The target is a STAS domain protein from Tautonia, and the sequence used may be one domain of it. The binder is a 90-residue minibinder.

Target sequence: MGVATPEHDAGLYRVVEHGDVVEAAILCRNLPEGLCEALIEQATTRGWSRLMIDCSEVYFLTSLGLGALIRLDRLLRPSGGRLRLFGLKPDLRELFEITRIDRVVQICESREQANSSTW

Starting binder, the first baseline: SSILEKLREYLKNNEEFTELRKKYLSGEMSAEDFLDKVIEMLEKLAEDNEAAAFFLNVVLTIRRKSPTSEEAARYLLNFYAIVMLYEALQ

Modelled complex:
Amino acid sequence: MGVATPEHDAGLYRVVEHGDVVEAAILCRNLPEGLCEALIEQATTRGWSRLMIDCSEVYFLTSLGLGALIRLDRLLRPSGGRLRLFGLKPDLRELFEITRIDRVVQICESREQANSSTW
Amino acid sequence: SSILEKLREYLKNNEEFTELRKKYLSGEMSAEDFLDKVIEMLEKLAEDNEAAAFFLNVVLTIRRKSPTSEEAARYLLNFYAIVMLYEALQ
């Protein structure tokens, strides 16, 4: 299991660290910019490298939230890490594929795939 | 400029679309009413506006392919979010 911190469970997201893999869950229906900015700050402060985000509660994107996810992925790459998203609703996954967002951030079909040892 | 750039500028400056989005997201407007009003707005403009004509076709396609008005509205708004991000990806 990992470590959950109370300051990250303000009803917007939850974080659990599983050794060298960090799992976050977005608890909002809308992808908020503030959440992604908070994750960026955490990643920098704690030196995160391998991050997977559960998007199963997300129904609506925002352009600012998407932009922040892209920045978060770029932040993780110099340390050899990646941002992996999983649990996307089928219509969101389709949209990411046809608009080529999946070439900017990695989209996984399941939590198991995202948690794979082949990072 | 590309049609997606023209669409982004059109949507950014369209106060009526902005208000319709807000009403739907707040629960003030049903998905069906939202889609109907978006289509009505675009039909008035499509003959004289390339971006409106393009977007009208997108909205009609989404509505046709989606099993419910709620799924169509969600798909449309997510398409909108990606369109508004598009500049940052270039």

Every structure and every effect described here was computed by a structure prediction model; binding itself was never measured.

### Round 1: I62G

This substitution replaced Ile62, in the binder's fourth helix, with glycine. Predicted affinity increased by a large margin, and I62G was carried into the baseline.

The contacts explain this only in part. Neither the isoleucine nor the glycine had a steady contact with the target, so the side chain removed was not one that held the interface together. The changes appeared elsewhere. Binder Leu4 now rested against target Thr99, and the backbone of binder Ala81 formed a hydrogen bond to target Ser63. Binder Tyr75 lost its packing against target Glu94 but kept its hydrogen bond to that residue. The benefit was therefore probably indirect, through a small shift in how the binder sat on the target.

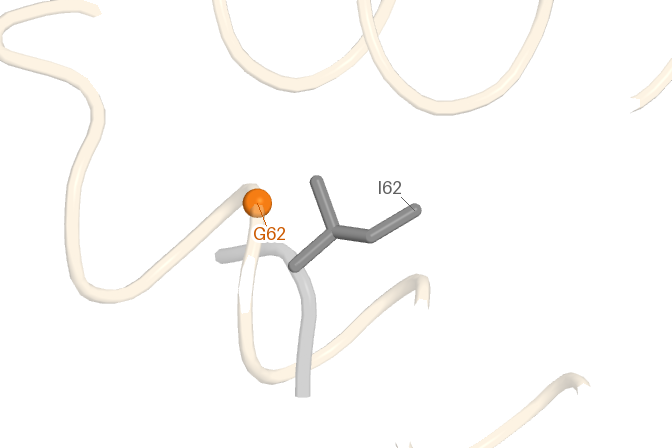
Close-up of I62G, with the old side chain in gray and the new residue in orange; target residues would be blue, but none lies close enough to be drawn. Only one of the repeated predictions is pictured each time, with dashes for its possible hydrogen bonds; only those that persist from model to model count as bonds in the text.

### Round 2: L4M + T61R + Y75W

Three substitutions were made together: L4M in the first helix, T61R in the fourth and Y75W in the fifth. The combination was predicted to be neutral, and the baseline stayed as it was.

Met4 kept the contact with target Thr99 that Leu4 had made, as one flexible hydrophobic side chain replacing another might. Arg61 formed a salt bridge with target Glu94, where Thr61 had touched nothing steadily. Trp75 still lay against target Asp91 and Leu95 and also reached Glu94 and Ile98, but it lost the hydrogen bond Tyr75 had made to Glu94. Gains and losses may have roughly cancelled, though the combination cannot show what each substitution did alone.

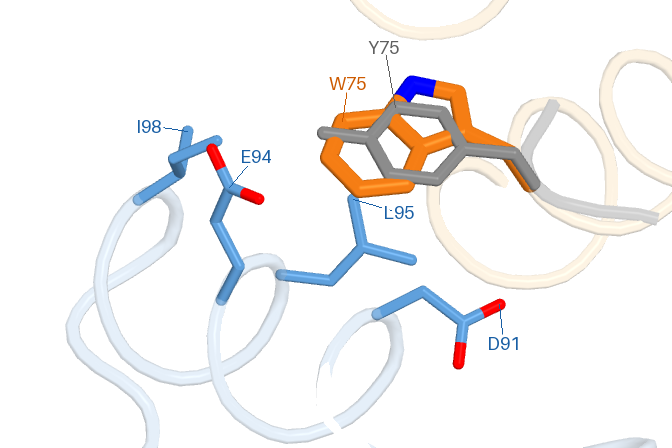
Close-up of Y75W, with target Asp91, Glu94, Leu95 and Ile98.

### Round 3: Y75F + A81L + Y86W

All three substitutions fell in the fifth helix: Y75F, A81L and Y86W. Together they were predicted to be strongly deleterious, and none was kept.

Phe75 held on to target Asp91 and Leu95 but, lacking tyrosine's hydroxyl, could not make the hydrogen bond to Glu94. Leu81 still touched target Leu61, yet the contact with Thr62 and the backbone hydrogen bond to Ser63 were both gone. Trp86 did gain a contact, with target Thr99, where Tyr86 had none. That gain did not offset whatever was lost. The bulk of leucine at position 81 may have contributed, but the three effects cannot be separated here.

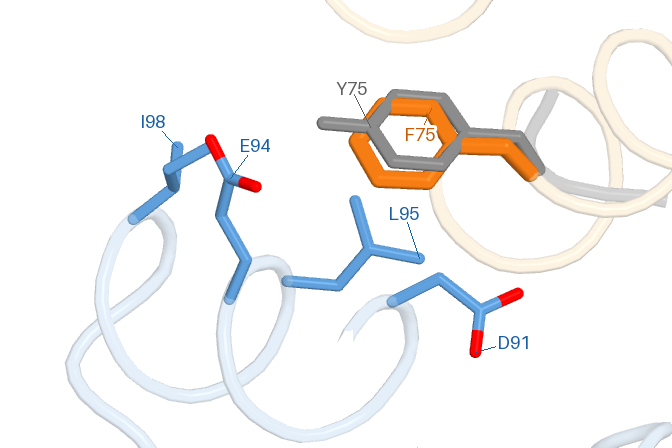
Close-up of Y75F, with target Asp91, Glu94, Leu95 and Ile98.

### Round 4: L4G

Here Leu4, in the binder's first helix, became glycine, with nothing else altered. The variant underperformed the baseline in silico by a wide margin and was set aside.

Leu4 had rested against target Thr99, and Gly4 made no steady contact at all. Glycine has no side chain to bury, so the loss of this hydrophobic contact is the likeliest reason for the drop. Because the substitution was made alone, the effect belongs to position 4. It suggests that the first helix matters to the predicted complex even though it offers only one contact.

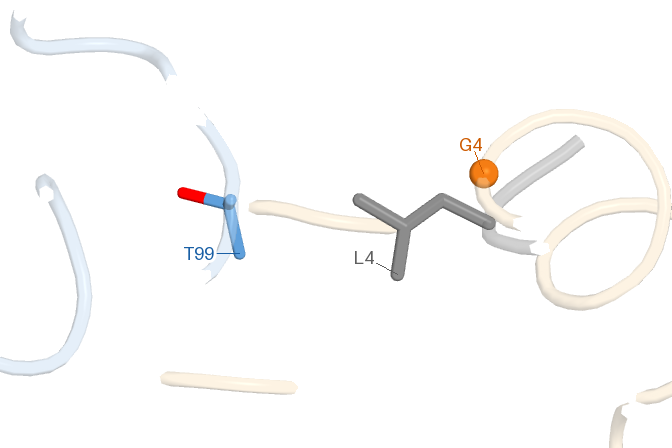
Close-up of L4G, with target Thr99.

### Round 5: Y86A

Tyr86, in the fifth helix, was cut back to alanine. The change was predicted to be neutral, and the baseline was retained.

Tyr86 had no steady contact with the target, and neither did Ala86. Binder Leu89, one turn further along the same helix, picked up a contact with target Ile70, but this brought no clear predicted benefit. The simplest inference is that the tyrosine's size and ring were contributing little to binding, so little was lost with them.

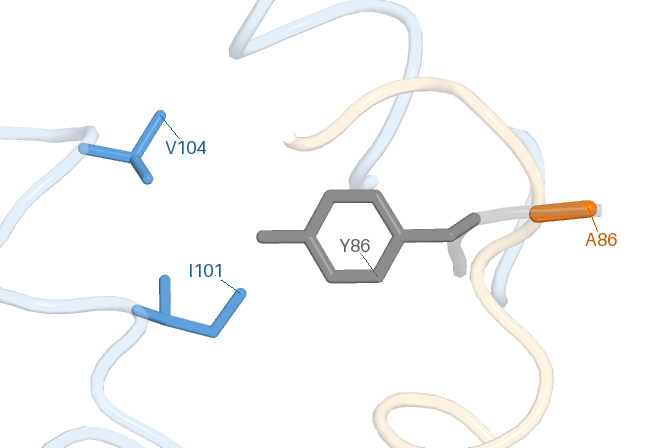
Close-up of Y86A, with target Ile101 and Val104.

### Round 6: Y75S

This round tested Tyr75 in the fifth helix by replacing it with serine alone. The substitution was predicted to diminish binding severely, and the baseline did not change.

Tyr75 had lain against target Asp91 and Leu95 and made a hydrogen bond to Glu94. Ser75 kept only a marginal contact with Leu95. Serine is polar, like tyrosine's hydroxyl end, but it is far smaller and has no ring. It was probably too short to cover the same surface. With no other substitution present, the loss can be assigned to position 75.

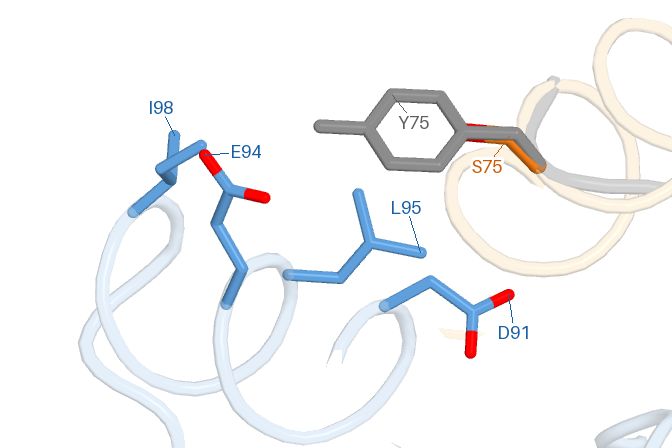
Close-up of Y75S, with target Asp91, Glu94, Leu95 and Ile98.

### Round 7: N78F

Asn78, in the middle of the fifth helix, was exchanged for phenylalanine. Predicted affinity decreased sharply, and the substitution was not adopted.

In the baseline, the Asn78 side chain formed hydrogen bonds to the backbone of target Tyr59 and Leu61 and also touched Leu61 and Leu92. For the variant, the model did not settle on a reliable placement, so no replacement contacts can be described. Phenylalanine is larger and cannot form the side-chain hydrogen bonds that asparagine made. Either difference could account for the result.

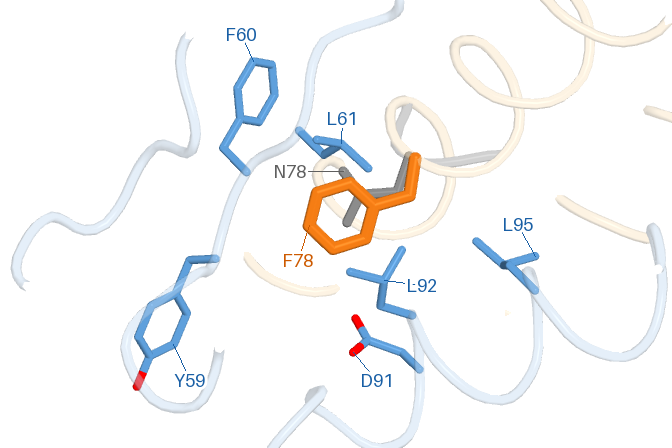
Close-up of N78F, with target Tyr59, Phe60, Leu61, Asp91, Leu92 and Leu95.

### Round 8: L4Y + Y75E + I82E

One substitution fell in the first helix, L4Y, and two in the fifth, Y75E and I82E. The trio was predicted to be strongly deleterious, and the baseline was unchanged.

Before the change, Leu4 met target Thr99, Tyr75 met Asp91, Leu95 and Glu94, and Ile82 sat among Leu61, Leu66, Leu95, Phe96 and Thr99. The model gave no dependable arrangement for the variant, so its contacts cannot be read. Charge offers a plausible reason: Glu82 would place a negative group in largely hydrophobic surroundings, while Glu75 would bring one close to the target's own acidic Asp91 and Glu94. The separate contributions remain unknown.

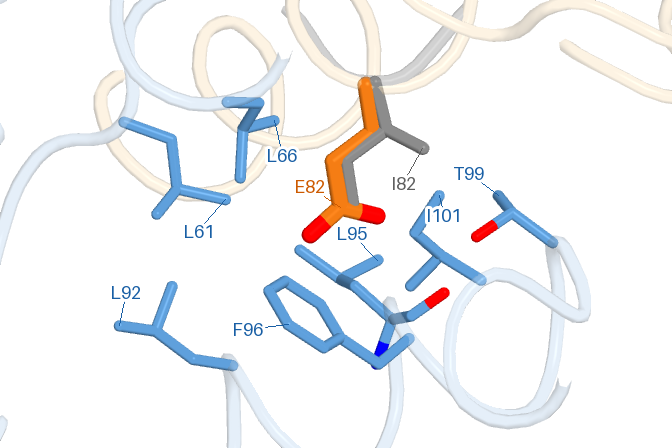
Close-up of I82E, with the variant laid onto the earlier design's pose and target Leu61, Leu66, Leu92, Leu95, Phe96, Thr99 and Ile101 shown.

### Round 9: A81V

Ala81, in the fifth helix, was enlarged slightly to valine. In silico the variant performed about as well as the baseline, which was kept.

Val81 stayed against target Leu61 and Thr62, but the backbone hydrogen bond to Ser63 disappeared. Nearby contacts rearranged: binder Ile82 reached target Ile101, Leu85 exchanged Ile70 for Gly67, and Leu89 reached Ile70. Valine is only modestly larger than alanine and is also nonpolar, which may be why the site tolerated it.

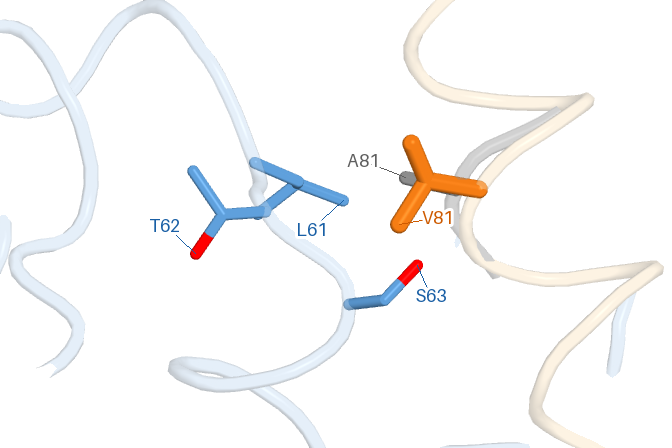
Close-up of A81V, with target Leu61, Thr62 and Ser63.

### Round 10: F54L + K65G + A88P

The substitutions F54L and K65G lay in the fourth helix and A88P in the fifth. Together they were predicted to be deleterious, and the baseline stood.

Each position lost its contact. Phe54 had touched target Ile98, Lys65 had formed a salt bridge with Glu94, and Ala88 had touched Leu64; their replacements made no steady contact. Tyr75 and Ile82 of the binder gained contacts with Glu94 and Ile101 respectively, without rescuing the prediction. Removing lysine's positive charge beside an acidic residue is one plausible cause, but the combination does not show which loss mattered most.

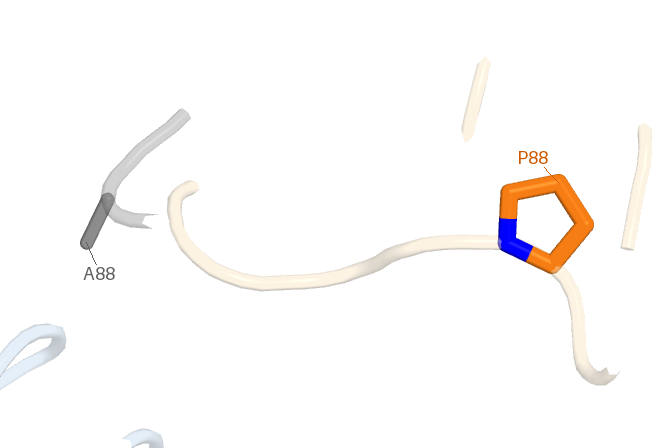
Close-up of A88P, with the old binder laid onto the new pose; no target residue lies close enough to be drawn.

### Round 11: F79Y

Phe79, in the fifth helix, became tyrosine, which adds a single hydroxyl to the ring. Predicted affinity fell by a large amount, and the substitution was dropped.

Tyr79 still touched target Leu95 and Thr99, just as Phe79 had, so the direct contacts do not explain the drop. The differences lay around it. Binder Leu4 lost its contact with Thr99, and binder Tyr75 lost both its packing against Asp91 and its hydrogen bond to Glu94. The added polar group may have been poorly accommodated, disturbing its neighbors.

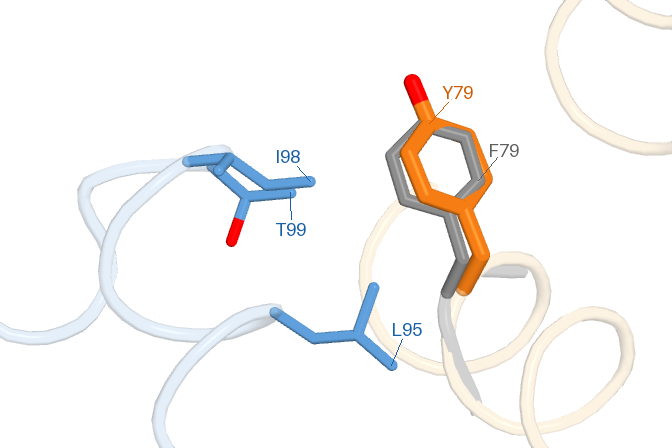
Close-up of F79Y, with target Leu95, Ile98 and Thr99.

### Round 12: T61R + L85A + A88E

This round combined T61R in the fourth helix with L85A and A88E in the fifth. The combination was predicted to boost binding, a plain gain, and all three substitutions joined the baseline.

Arg61 formed a salt bridge with target Glu94, as it had in round 2. Ala85 gave up Leu85's contacts with Ile70 and Ile101 but kept Leu66 and gained Ser63. Glu88 made the broadest change: it touched target Gly67 and Ile70, formed a salt bridge with target Arg71, and made a backbone hydrogen bond to target Arg74. Binder Leu89 also gained contacts with Ile70 and Val104, while the Ala81 backbone hydrogen bond was lost. The new pairings of opposite charge are a reasonable explanation, but the credit cannot be divided among the three.

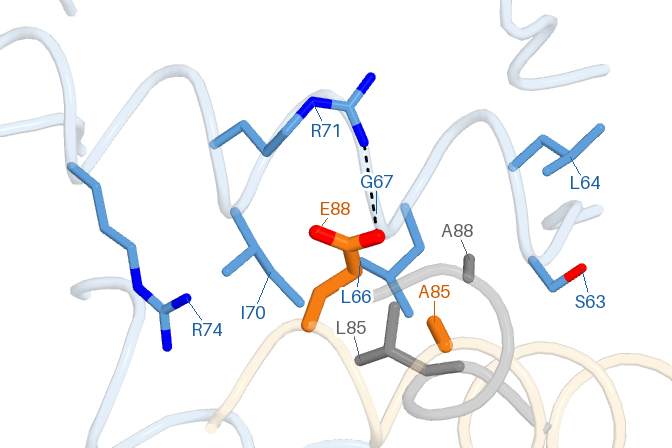
Close-up of L85A and A88E, with target Ser63, Leu64, Leu66, Gly67, Ile70, Arg71 and Arg74.

### Round 13: F79S

Position 79 was changed again, this time from phenylalanine to serine in the new baseline. The variant was predicted to be deleterious, and Phe79 remained.

Ser79 still touched target Leu95 but lost Thr99. Serine is both smaller and more polar than phenylalanine, so it probably covered less of this mostly hydrophobic patch. Tyrosine had fared badly here too, despite keeping both contacts, which suggests that the site favors a ring without an added polar group.

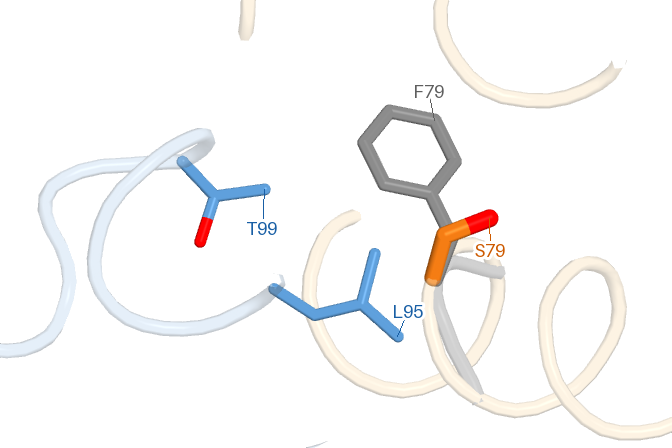
Close-up of F79S, with target Leu95 and Thr99.

### Round 14: F79Y + A81K + L89F

Three substitutions in the fifth helix were combined: F79Y, A81K and L89F. The set underperformed badly in silico, and the baseline was left alone.

Tyr79 kept target Leu95 and Thr99 and added Ile98. Lys81 was left with only a slight contact with Ser63, having lost Leu61 and Thr62. Phe89 gave up Ile101 and Val104, kept Ile70, and gained Gly67 and a backbone hydrogen bond to target Arg74. Glu88 lost its salt bridge with target Arg71, and Lys65 lost one with Asp91. F79Y had already been strongly unfavorable by itself, so it may account for much of the drop; the other two remain unresolved.

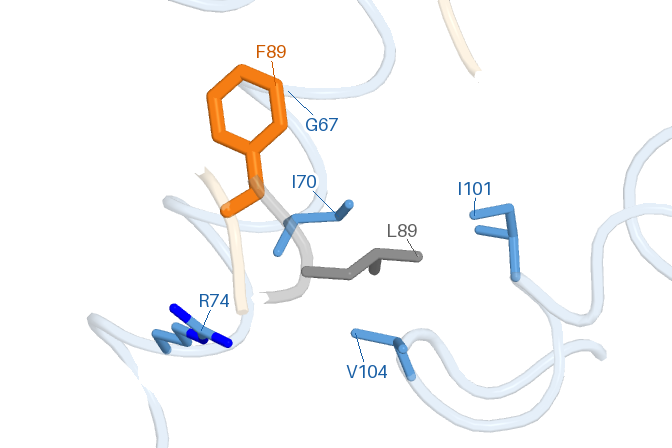
Close-up of L89F, with target Gly67, Ile70, Arg74, Ile101 and Val104.

### Round 15: L4R + Y75H + A85S

L4R altered the first helix, while Y75H and A85S altered the fifth. The combination was predicted to diminish binding greatly, and it was not carried forward.

Arg4 replaced Leu4's packing with a hydrogen bond to the backbone of target Thr99. His75 kept Leu95 but lost Asp91 and Glu94, including the hydrogen bond. Ser85 touched the same residues as Ala85, Ser63 and Leu66. Binder Arg74 gained a salt bridge with target Asp91, but Lys65 lost its own with that residue, and Glu88 lost Gly67 and Ile70. Histidine's smaller ring may have covered less surface than tyrosine's, although the result belongs to all three substitutions.

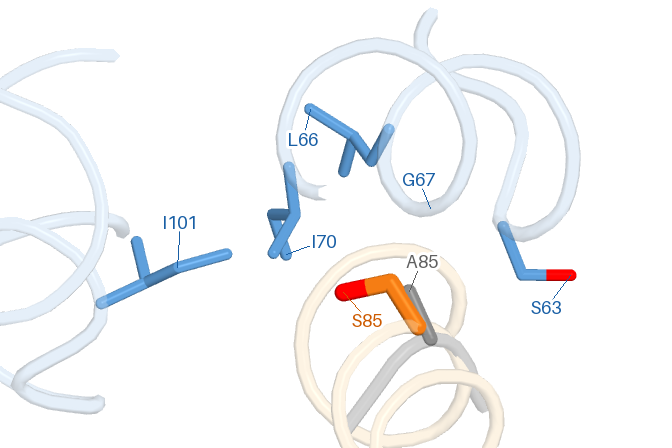
Close-up of A85S, with target Ser63, Leu66, Gly67, Ile70 and Ile101.

### Round 16: R61Y + R74F + A81T

The fourth helix received R61Y, and the fifth received R74F and A81T. As a group they were predicted to be deleterious, and the baseline held.

Tyr61 stayed beside target Glu94 and made a hydrogen bond, but the salt bridge was gone. Phe74 kept target Phe60 and lost Tyr59. It also removed a positive charge that had sat near target Arg29, yet no net benefit followed. Thr81 preserved the contacts with Leu61 and Thr62. Losing arginine's charge opposite Glu94 may have weakened the predicted interface, though the grouping leaves this uncertain.

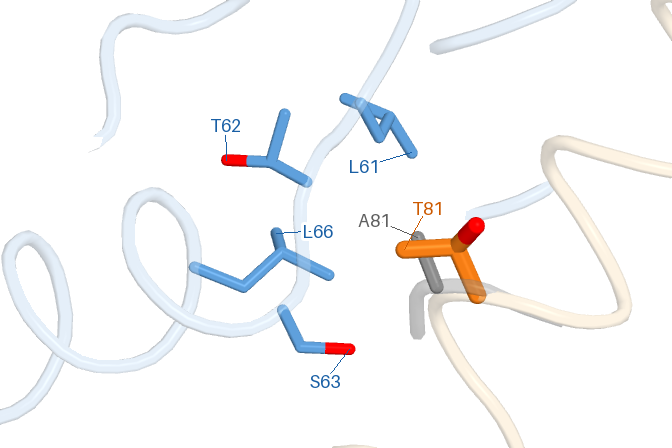
Close-up of A81T, with target Leu61, Thr62, Ser63 and Leu66.

### Round 17: R74Q + Y75F + A81N

Three fifth-helix positions changed at once: R74Q, Y75F and A81N. The trio was predicted to be deleterious, and the baseline persisted.

Gln74 removed the like charge near target Arg29 but also lost the contact with Tyr59, keeping Phe60. Phe75 still packed against Asp91, Glu94 and Leu95 without the hydrogen bond to Glu94. Asn81 actually gained, with a side-chain hydrogen bond to the backbone of Leu61 and a contact with Ser63. The missing tyrosine hydroxyl is a plausible contributor, but no single substitution can be held responsible.

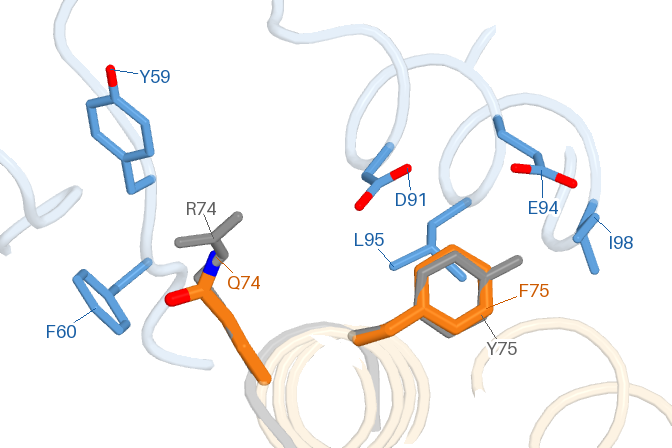
Close-up of Y75F and R74Q, with target Tyr59, Phe60, Asp91, Glu94, Leu95 and Ile98.

### Round 18: N78E + F79V + E88W

N78E, F79V and E88W all lay in the fifth helix. Together they were predicted to be strongly deleterious, and none entered the baseline.

The starting contacts were substantial: Asn78 with the backbone of Tyr59 and Leu61, Phe79 with Leu95 and Thr99, and Glu88 with Gly67, Ile70, Arg71 and Arg74 of the target. The model found no trustworthy placement for the variant, so the fate of these contacts is unknown. One likely factor is that tryptophan at position 88 could not replace glutamate's charge opposite target Arg71.

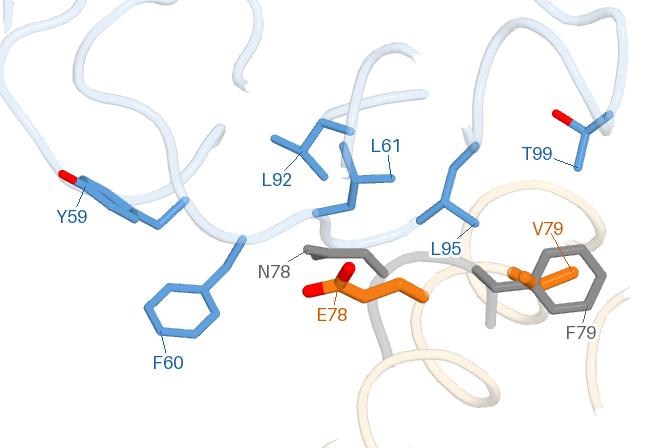
Close-up of N78E and F79V, with target Tyr59, Phe60, Leu61, Leu92, Leu95 and Thr99.

### The final design

The best design was the baseline set in round 12. It carried T61R, I62G, L85A and A88E, and its predicted affinity was far better than that of the starting binder.

Final binder: SSILEKLREYLKNNEEFTELRKKYLSGEMSAEDFLDKVIEMLEKLAEDNEAAAFFLNVVLRGRRKSPTSEEAARYLLNFYAIVMAYEELQ

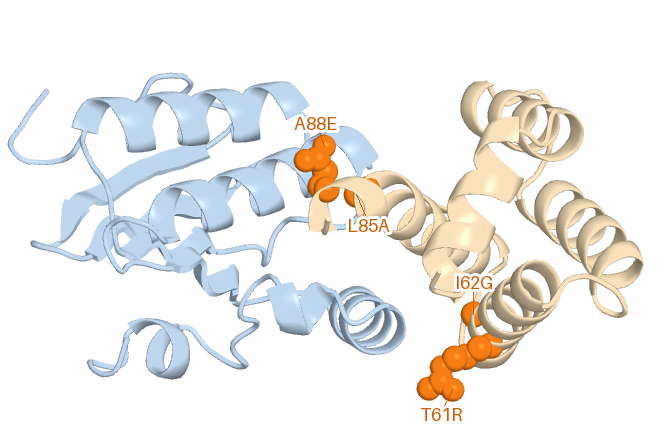
The whole final complex, with the target in pale blue, the binder in pale orange, and the side chains that differ from the start shown as orange spheres.

### What this target wants from a binder

The predictions favor a binder whose fifth helix carries most of the interface, supported by the first and fourth helices.

The center of that helix needs hydrophobic side chains. Phe79 suits the patch around target Leu95 and Thr99; tyrosine and serine each lowered the prediction when tried alone. Ile82 sits in the hydrophobic cluster nearby, and glutamate there appeared only in a strongly unfavorable combination. Leu4 adds a contact with Thr99 that glycine could not replace.

Two positions pair shape with hydrogen bonding. Position 75 favors a large aromatic, and serine alone was very poor. Tyrosine also bonds to Glu94; phenylalanine appeared only in losing combinations, while tryptophan appeared in a neutral one. At position 78, asparagine reaches the target backbone, and phenylalanine alone was strongly unfavorable.

Around the edges, charge should complement the target. Arg61 and Lys65 face acidic Glu94, and Glu88 faces basic Arg71. This fits the predictions, but these positions were tested only in combinations. Arg74 is less clear: it lies near target Arg29, yet both combinations that replaced it scored worse.

Position 81 favors a small residue. Valine was neutral, while leucine, lysine, threonine and asparagine appeared only in losing groups. Alanine at 85 belonged to a favorable combination, so its own value is unproven. Tyr86 could become alanine at no clear cost, and glycine at 62 helped greatly for reasons the contacts do not fully reveal.

The main things to avoid are polar or shortened side chains at 79, loss of the aromatic at 75, loss of the side chain at 4, and bulk in place of Asn78. Negative charge near Asp91 and Glu94 is also best avoided, though that advice rests on general chemistry and one combined test.